# Designing a nanobody against a Porphyromonas BIG2 domain-containing protein

The target is a BIG2 domain-containing protein from Porphyromonas: MKSLLKVGALATITLLTAVGATGCKDKNKPVNPDKITVTLDATAKTIEVGKSETLKATIKGKNVKGVTILWQSSDPKVATVDKSGTVKGIKAGTAKVTATASRGKASASCAITVKEAKK

The starting nanobody, numbered sequentially along its chain, is: EVQLVESGGGLVQAGGSLRLSCAASGFTFGTLLMTWYRQAPGKEREWVAAILDGRSIDYADSVKGRFTISRDNSKNTVYLQMNSLKPEDTAVYYCNVLDLSAASPFDRYWGQGTQVTVSS

Folding the sequences together gives this model.
């Protein structure tokens, strides 16, 4: 959470300011020169309300030391995700959980369907 | 200009059937998680069914066995075949799309909804 906030805020601001700072003549510079990629061990998961499943992200590329994963849920009222990639089902519905590398703008997403718990 | 257009709602007798459609346009080619929700008067919006790429399909327990979600990838259209309808199924039905190919975790789109009314 706190590292996501710091990295997310910095990365978002850096991304926006880098685009907005085109007057600094950053033309022709590759966005992802180290060819960083992110993959997840699943593209879809169905989780019961109150249950958790952990997604594992793999980072590949050059110079990846220090690259971290920022986890976000498209709808935390349906499914939350913590700093470790553990997804918890909150309410029946669908959400997208996205793992984003802290450098290189690479990301991967998993579809999360949350169903009511069995009685 | 992303658009979701629901159609196929109407008035039907209990025990009857309706087929809802949701046509998605304005999306670049990608992986879409397409979902039906419904909202009855005075109630919270509730999830009904979801489909991802035609193979990952899930239903709410209240509709399983009666409703079938399907997708026509050539038209980016999702369908909800609703059989054995009950008065409790009366609601506005909304189509929802999440684009898994988009980098932003917040690319979720909603349709305007289509009314389904089931009379006893």
């Amino acid at each position: 959470m706190k590292s996501l906030l710091k990295v997310g805020a910095l990365a978002t601001i850096t991304l926006l300011t880098a685009v907005g700072a085109t007057g600094c003549k950053d033309k022709n510079k590759p966005v992802n020169p180290d060819k960083i990629t992110v993959t997840l061990d699943a593209t879809a998961k169905t989780i019961e309300v109150g249950k958790s499943e952990t997604l594992k992200a793999t980072i590949k590329g050059k110079n990846v030391k220090g690259v971290t994963i920022l986890w976000q849920s498209s709808d935390p009222k349906v499914a939350t995700v913590d700093k470790s990639g553990t997804v918890k089902g909150i309410k029946a519905g669908t959400a997208k959980v996205t793992a984003t590398a802290s450098r290189g703008k690479a990301s991967a997403s998993c579809a999360i369907t949350v169903k009511e718990a069995k009685k | 200009e992303v658009q979701l257009v629901e159609s196929g709602g109407g008035l039907v007798q209990a025990g009857g059937s309706l087929r809802l459609s949701c046509a998605a346009s304005g999306f670049t080619f990608g992986t879409l998680l397409m979902t039906w929700y419904r909202q009855a008067p005075g109630k919270e919006r509730e999830w009904v069914a979801a489909i991802l790429d035609g193979r990952s399909i899930d239903y709410a327990d209240s509709v399983k066995g009666r409703f079938t979600i399907s997708r026509d990838n050539s038209k980016n259209t999702v369908y909800l075949q609703m059989n054995s309808l009950k008065p409790e199924d009366t609601a506005v039905y909304y189509c929802n799309v999440l684009d898994l190919s988009a980098a932003s975790p917040f690319d979720r789109y909603w349709g305007q909804g289509t009314q389904v009314t089931v009379s006893s």

All structures and binding outcomes here are computer predictions, not measurements.

## CDR3 beside target K96

The first candidate changes A to S at position 102 and S to D at position 104 of the binder. Both original residues sit in CDR3 and form backbone hydrogen bonds to target K96. Predicted binding is stronger, and this design becomes the baseline. Those bonds persist, while binder L98, P105 and F106 gain contacts with target T94, T98 and Q72, respectively. The more polar pair may settle the loop, though neither mutation can be credited alone.

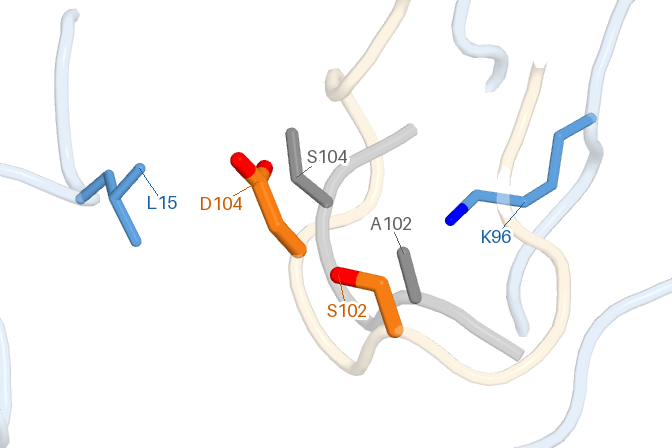
A to S at 102 and S to D at 104 near target L15 and K96, with old side chains gray, new ones orange and target residues blue. The close-ups each come from a single predicted structure, whose polar contacts are dashed; some don't hold up in repeat predictions, and the text doesn't count them.

Next come L to E at position 100 and F to L at position 106. Binder L100 rests against target K96 and A111, and F106 against target Q72. The pair is predicted to weaken binding greatly, and the baseline stays. The model cannot place this binder reliably. A charge may be poorly suited to the surface formed by alanine and the hydrocarbon stem of lysine, but losing the aromatic ring could also matter.

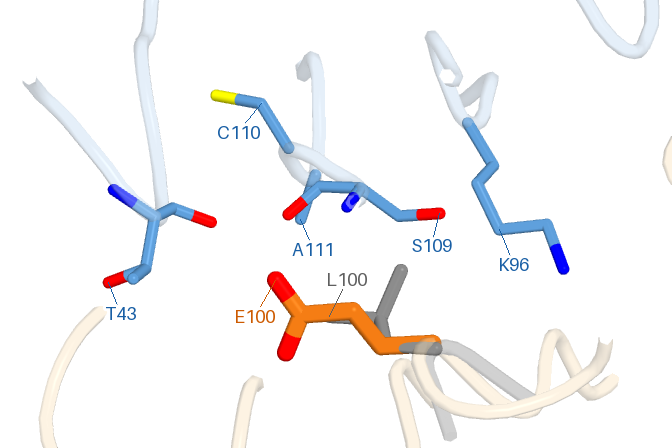
L to E at 100, overlaid on the earlier pose, with target K96, S109 and A111.

Binder L98 lies against target T94 and A95, and D99 makes a backbone hydrogen bond to target K96. With L to F at position 98 and D to I at position 99, predicted binding is much weaker, and both are dropped. The binder shifts: F98 meets target S74, A95 and K96, and I99 keeps the backbone bond, but binder T35 and D58 lose packing against target T94 and T46. The added bulk may push the loop out of position.

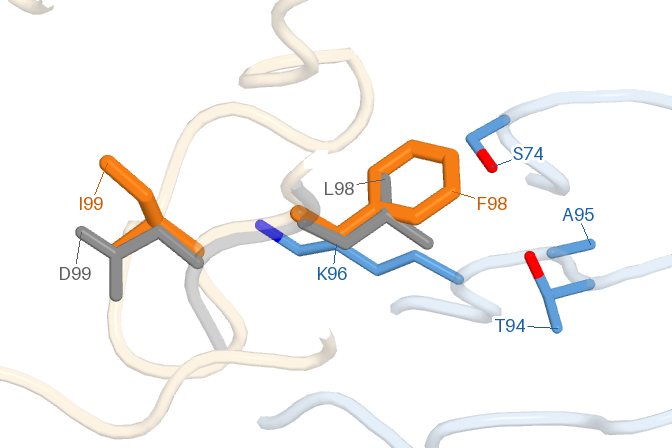
L to F at 98 and D to I at 99, with the old binder overlaid on the new pose, near target S74, T94, A95 and K96.

## CDR2 and the CDR3 backbone

In CDR2, Y to F at position 59 removes the hydroxyl from a residue that only grazes target K115. The mutation is predicted to be harmless but no help, so the baseline keeps its tyrosine. F59 has no lasting contact with the target, which suggests that the hydroxyl contributes little.

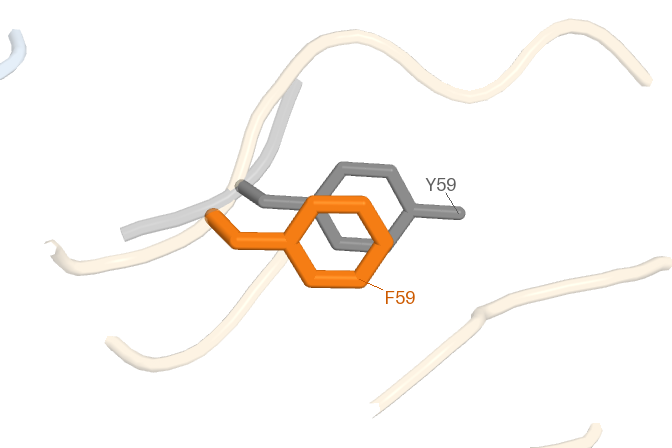
Y to F at 59, with no target residue close enough to be drawn.

The following candidate has D to G at position 99, where the CDR3 backbone bonds to target K96. By the model, it is far less likely to bind, and D99 stays. No dependable arrangement of the complex emerges. Although the contact is made through the backbone, the aspartate side chain may help hold the loop in shape, which flexible glycine would do poorly.

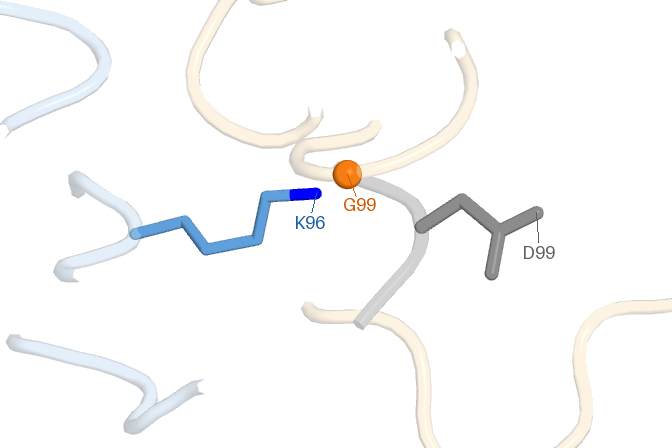
D to G at 99, overlaid on the earlier pose, beside target K96.

Binder A50, in CDR2, is just within reach of target T94 and T113. Changing A to Q at position 50 is predicted to be very harmful, and the baseline is unchanged. Q50 gains a hydrogen bond and packing with target T113, but binder T35 loses its hold on target T94, and binder L33 leaves target A111. The larger side chain probably crowds its neighbors, costing more than its new bond returns.

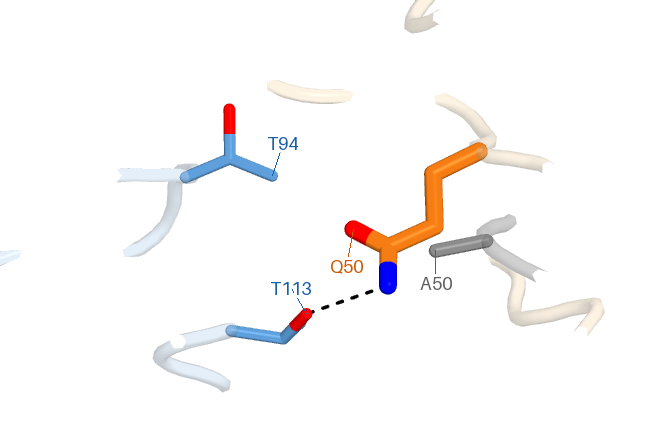
A to Q at 50, with target T94 and T113.

Also in CDR2, D to N at position 58 neutralizes a residue that hydrogen-bonds to target T46 and lies against T46, T113 and K115. This is predicted to strengthen binding, and N58 enters the baseline. Of those contacts, only the one with T113 remains, while binder L98 gains one with target K96. The contacts do not explain the improvement, though a neutral amide may be easier than a carboxylate to shield from water.

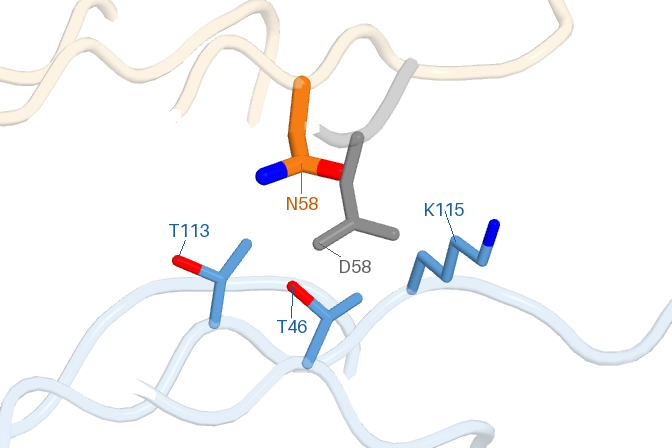
D to N at 58, with target T46, T113 and K115.

## Around target Q72, T94 and T113

The ring of binder F106 leans on target Q72. With F to W at position 106, predicted binding is weaker, so phenylalanine is retained. W106 meets target S74 instead, and binder R108 gains packing with target D75 but loses its hydrogen bond to the backbone of target T94. The larger ring seems to need a different seat, disturbing the nearby arginine.

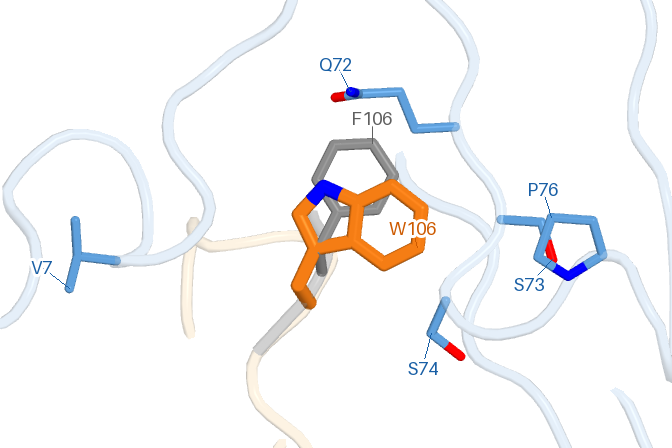
F to W at 106, near target Q72, S73 and S74.

Another candidate combines N to L at position 58, which contacts target T113, with D to P at position 99, whose backbone bonds to target K96. Predicted binding falls sharply, and neither is kept. L58 touches target T46 and T113, and P99 preserves the backbone bond, so lost contacts do not account for the result. Proline may strain the loop, but its effect cannot be separated from that of the leucine.

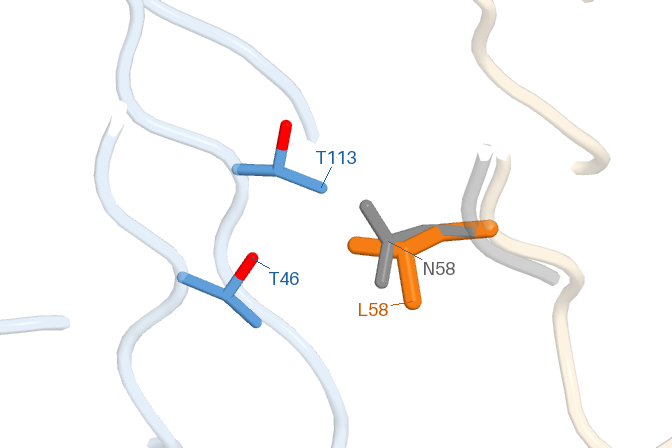
N to L at 58, with target T46 and T113.

Two CDR2 mutations follow: A to I at position 50, on the fringe of target T94 and T113, and N to S at position 58, against T113. Together they are predicted to weaken binding severely and are discarded. I50 presses on both threonines, while S58 only brushes target T46. Binder T35 loses its hydrogen bond to target T94, Y37 its contact with target G93, and R108 a salt bridge to target D75. The T35 bond also broke with Q50, which points to crowding, although S58 may contribute.

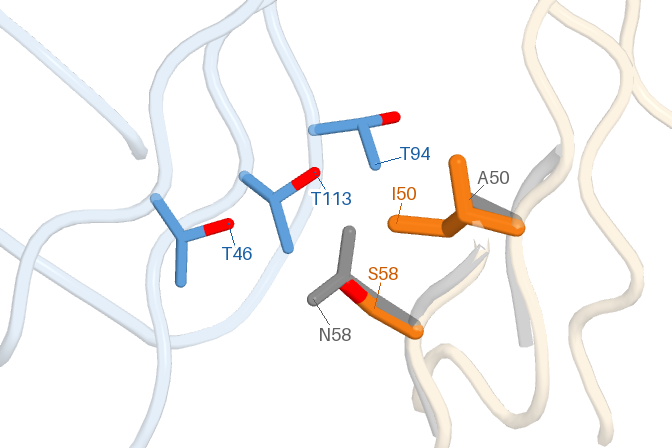
A to I at 50 and N to S at 58, with the old binder overlaid on the new pose, near target T46, T94 and T113.

In CDR1, binder L33 spans target T94 and A111, while S56 in CDR2 skims target A44. The candidate with L to V at position 33 and S to A at position 56 is less likely to bind, by the model, and the baseline stands. The binder moves, V33 retains only T94, A56 makes no consistent contact, and binder R108 loses its bond to the T94 backbone. Valine may fill the space less well than leucine, but it is not tested alone.

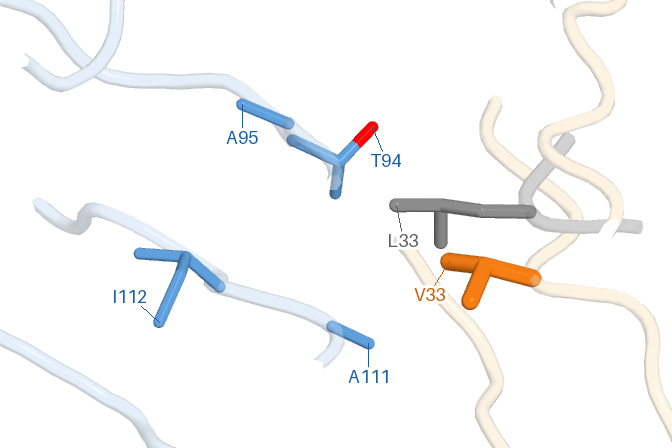
L to V at 33, with target T94, A95 and A111.

## The middle of CDR3

Binder S102 has a backbone hydrogen bond to target K96, and P105 sits against target Q72 and T98. Changing S to W at position 102 and P to Q at position 105 makes predicted binding far weaker, and both are rejected. The binder repositions, with W102 and Q105 each making a backbone bond to K96, while binder D104 loses its own and L98 leaves target T94 and K96. Adding bulk while removing a rigid proline probably reshapes the loop.

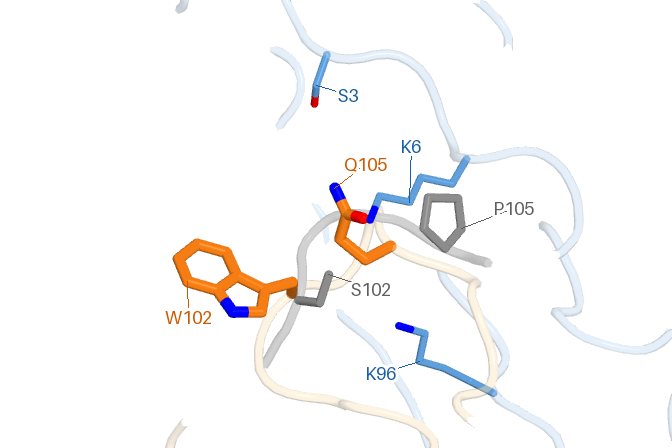
S to W at 102 and P to Q at 105, with the old binder overlaid on the new pose, near target S3, K6 and K96.

The mutation L to W at position 100 enlarges the side chain lying against target K96 and A111. It is predicted to do substantial harm, so L100 remains. W100 reaches target T43, keeps K96 and adds a backbone bond to target S109, but loses A111. Binder Y37, L98 and R108 also lose contacts with target G93, T94 and D75, respectively. Tryptophan appears too large to fit without dislodging other parts of the interface.

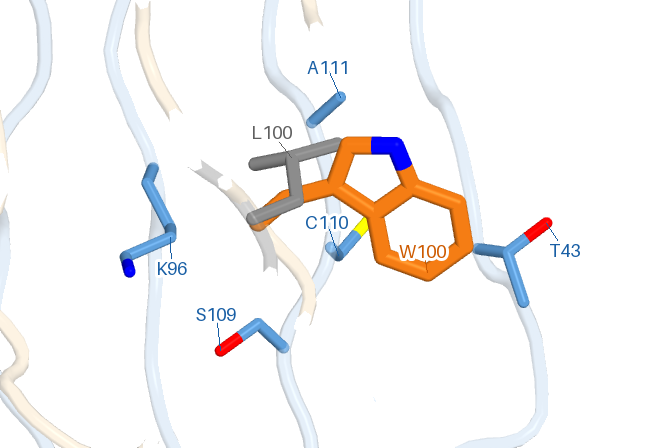
L to W at 100, with target T43, K96, S109 and A111.

Binder D107 makes only glancing contact with target K96. After D to L at position 107, predicted binding is about the same, and the mutation is not adopted. L107 forms no persistent contact, and binder L98 loses touch with target T94. The charge at 107 appears dispensable, despite the nearby lysine.

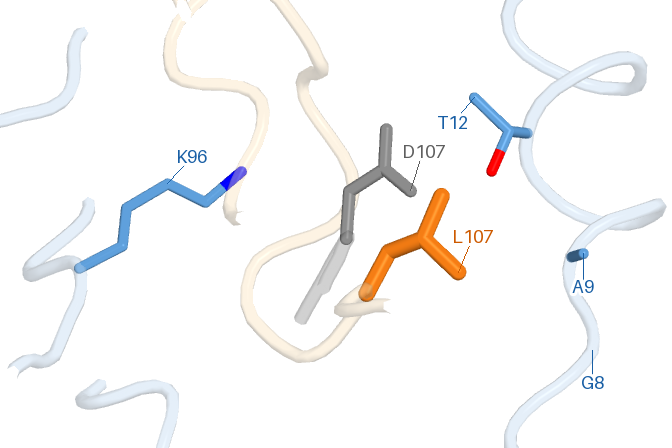
D to L at 107, with target G8, A9, T12 and K96.

With L to Q at position 100, a polar side chain of similar size replaces the leucine against target K96 and A111. Predicted binding is much weaker, and the baseline holds. As with the candidate carrying E100, the model finds no convincing way to seat the binder. Taken with W100, this suggests that the site needs both nonpolar character and a size close to leucine's.

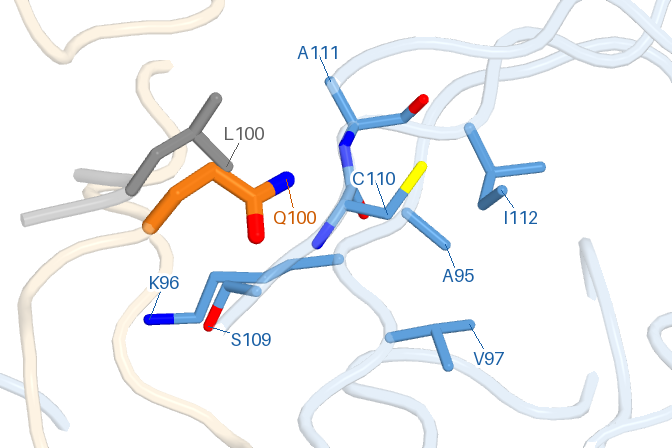
L to Q at 100, overlaid on the earlier pose, with target K96, S109 and A111.

## The flanks of CDR3, and CDR1

Y to E at position 109 alters a CDR3 residue that has no regular contact with the target. Predicted binding is essentially unchanged, and the tyrosine stays. E109 is likewise unengaged, while binder D107 gains a salt bridge to target K96 and binder L98 loses contact with target T94. This position probably lies outside the working interface.

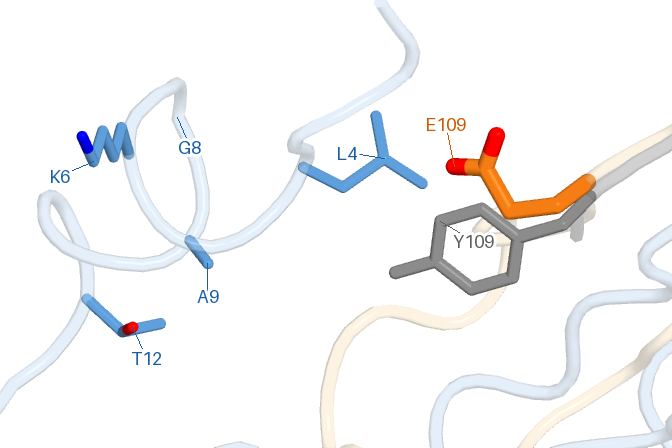
Y to E at 109, with target L4, K6, G8, A9 and T12.

The next candidate has L to Q at position 98 and R to N at position 108. Binder L98 lies along target T94, A95 and K96, while R108 forms a salt bridge to target D75 and a hydrogen bond to the T94 backbone. The pair is predicted to be helpful and joins the baseline. Q98 still contacts A95 and hydrogen-bonds to target S74 and the backbone of T94 and K96, whereas N108 only skirts S74 and D75. Glutamine's amide, both donor and acceptor, suits these polar groups and may take over the arginine's role, though neither mutation is isolated.

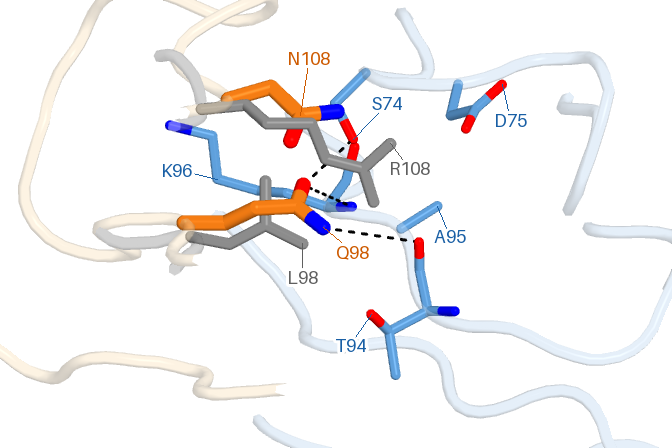
L to Q at 98 and R to N at 108, with target S74, D75, T94, A95 and K96.

Binder L33 contacts target T94 and A111, and A103 in CDR3 lightly touches target S107. With L to V at position 33 and A to L at position 103, predicted binding weakens, and neither is carried forward. V33 keeps both contacts this time, and L103 grazes target K105 and S107, but binder S102 loses its backbone bond to target K96. Valine may again fit less snugly, or L103 may disturb the loop.

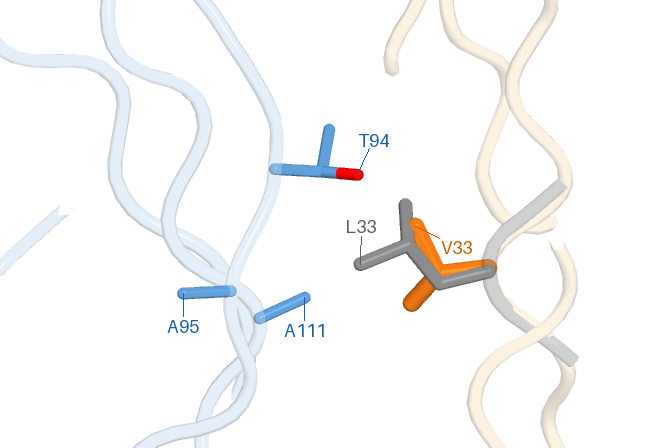
L to V at 33, with target T94, A95 and A111.

## What this target wants from a binder

The best design carries N58, Q98, S102, D104 and N108. Its predicted binding is much stronger than that of the starting nanobody, and its interface is modelled with confidence.

Its sequence is: EVQLVESGGGLVQAGGSLRLSCAASGFTFGTLLMTWYRQAPGKEREWVAAILDGRSINYADSVKGRFTISRDNSKNTVYLQMNSLKPEDTAVYYCNVQDLSSADPFDNYWGQGTQVTVSS

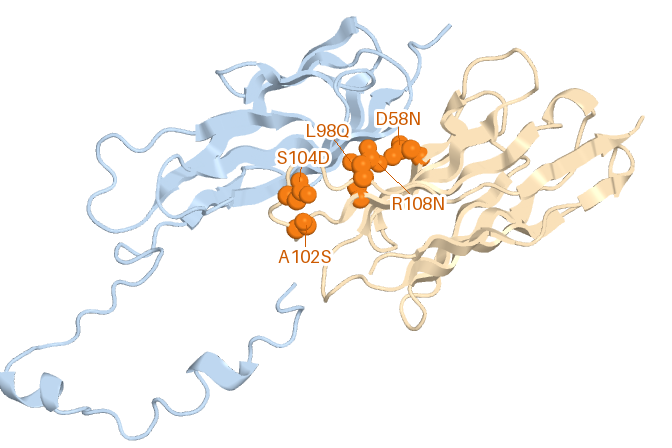
The whole final complex, with the target pale blue, the binder pale orange and side chains that differ from the start as orange spheres.

The predictions favor a binder that grips the target strand from G93 to K96 and its neighbor bearing A111, T113 and K115. Binder T35 and Y37 hydrogen-bond to target T94, W47 covers target A92, G93, T113 and K115, and E44 pairs with target K91, although none of these binder residues is varied. In CDR3, D99, S102 and D104 hold target K96 through backbone bonds, while P105 and F106 rest against target Q72.

The favored side chains are leucine at 100 and probably 33 for nonpolar packing on target A111, small alanine at 50, neutral asparagine at 58, aspartate at 99, and hydrogen-bonding glutamine at 98 together with asparagine at 108. Positions 59, 107 and 109 tolerate the substitutions tried.

The predictions argue against extra bulk at 50, 100 and 106, polar residues at 100, and glycine at 99. They also disfavor trading the established contacts around target T94 and K96 for a new one nearby.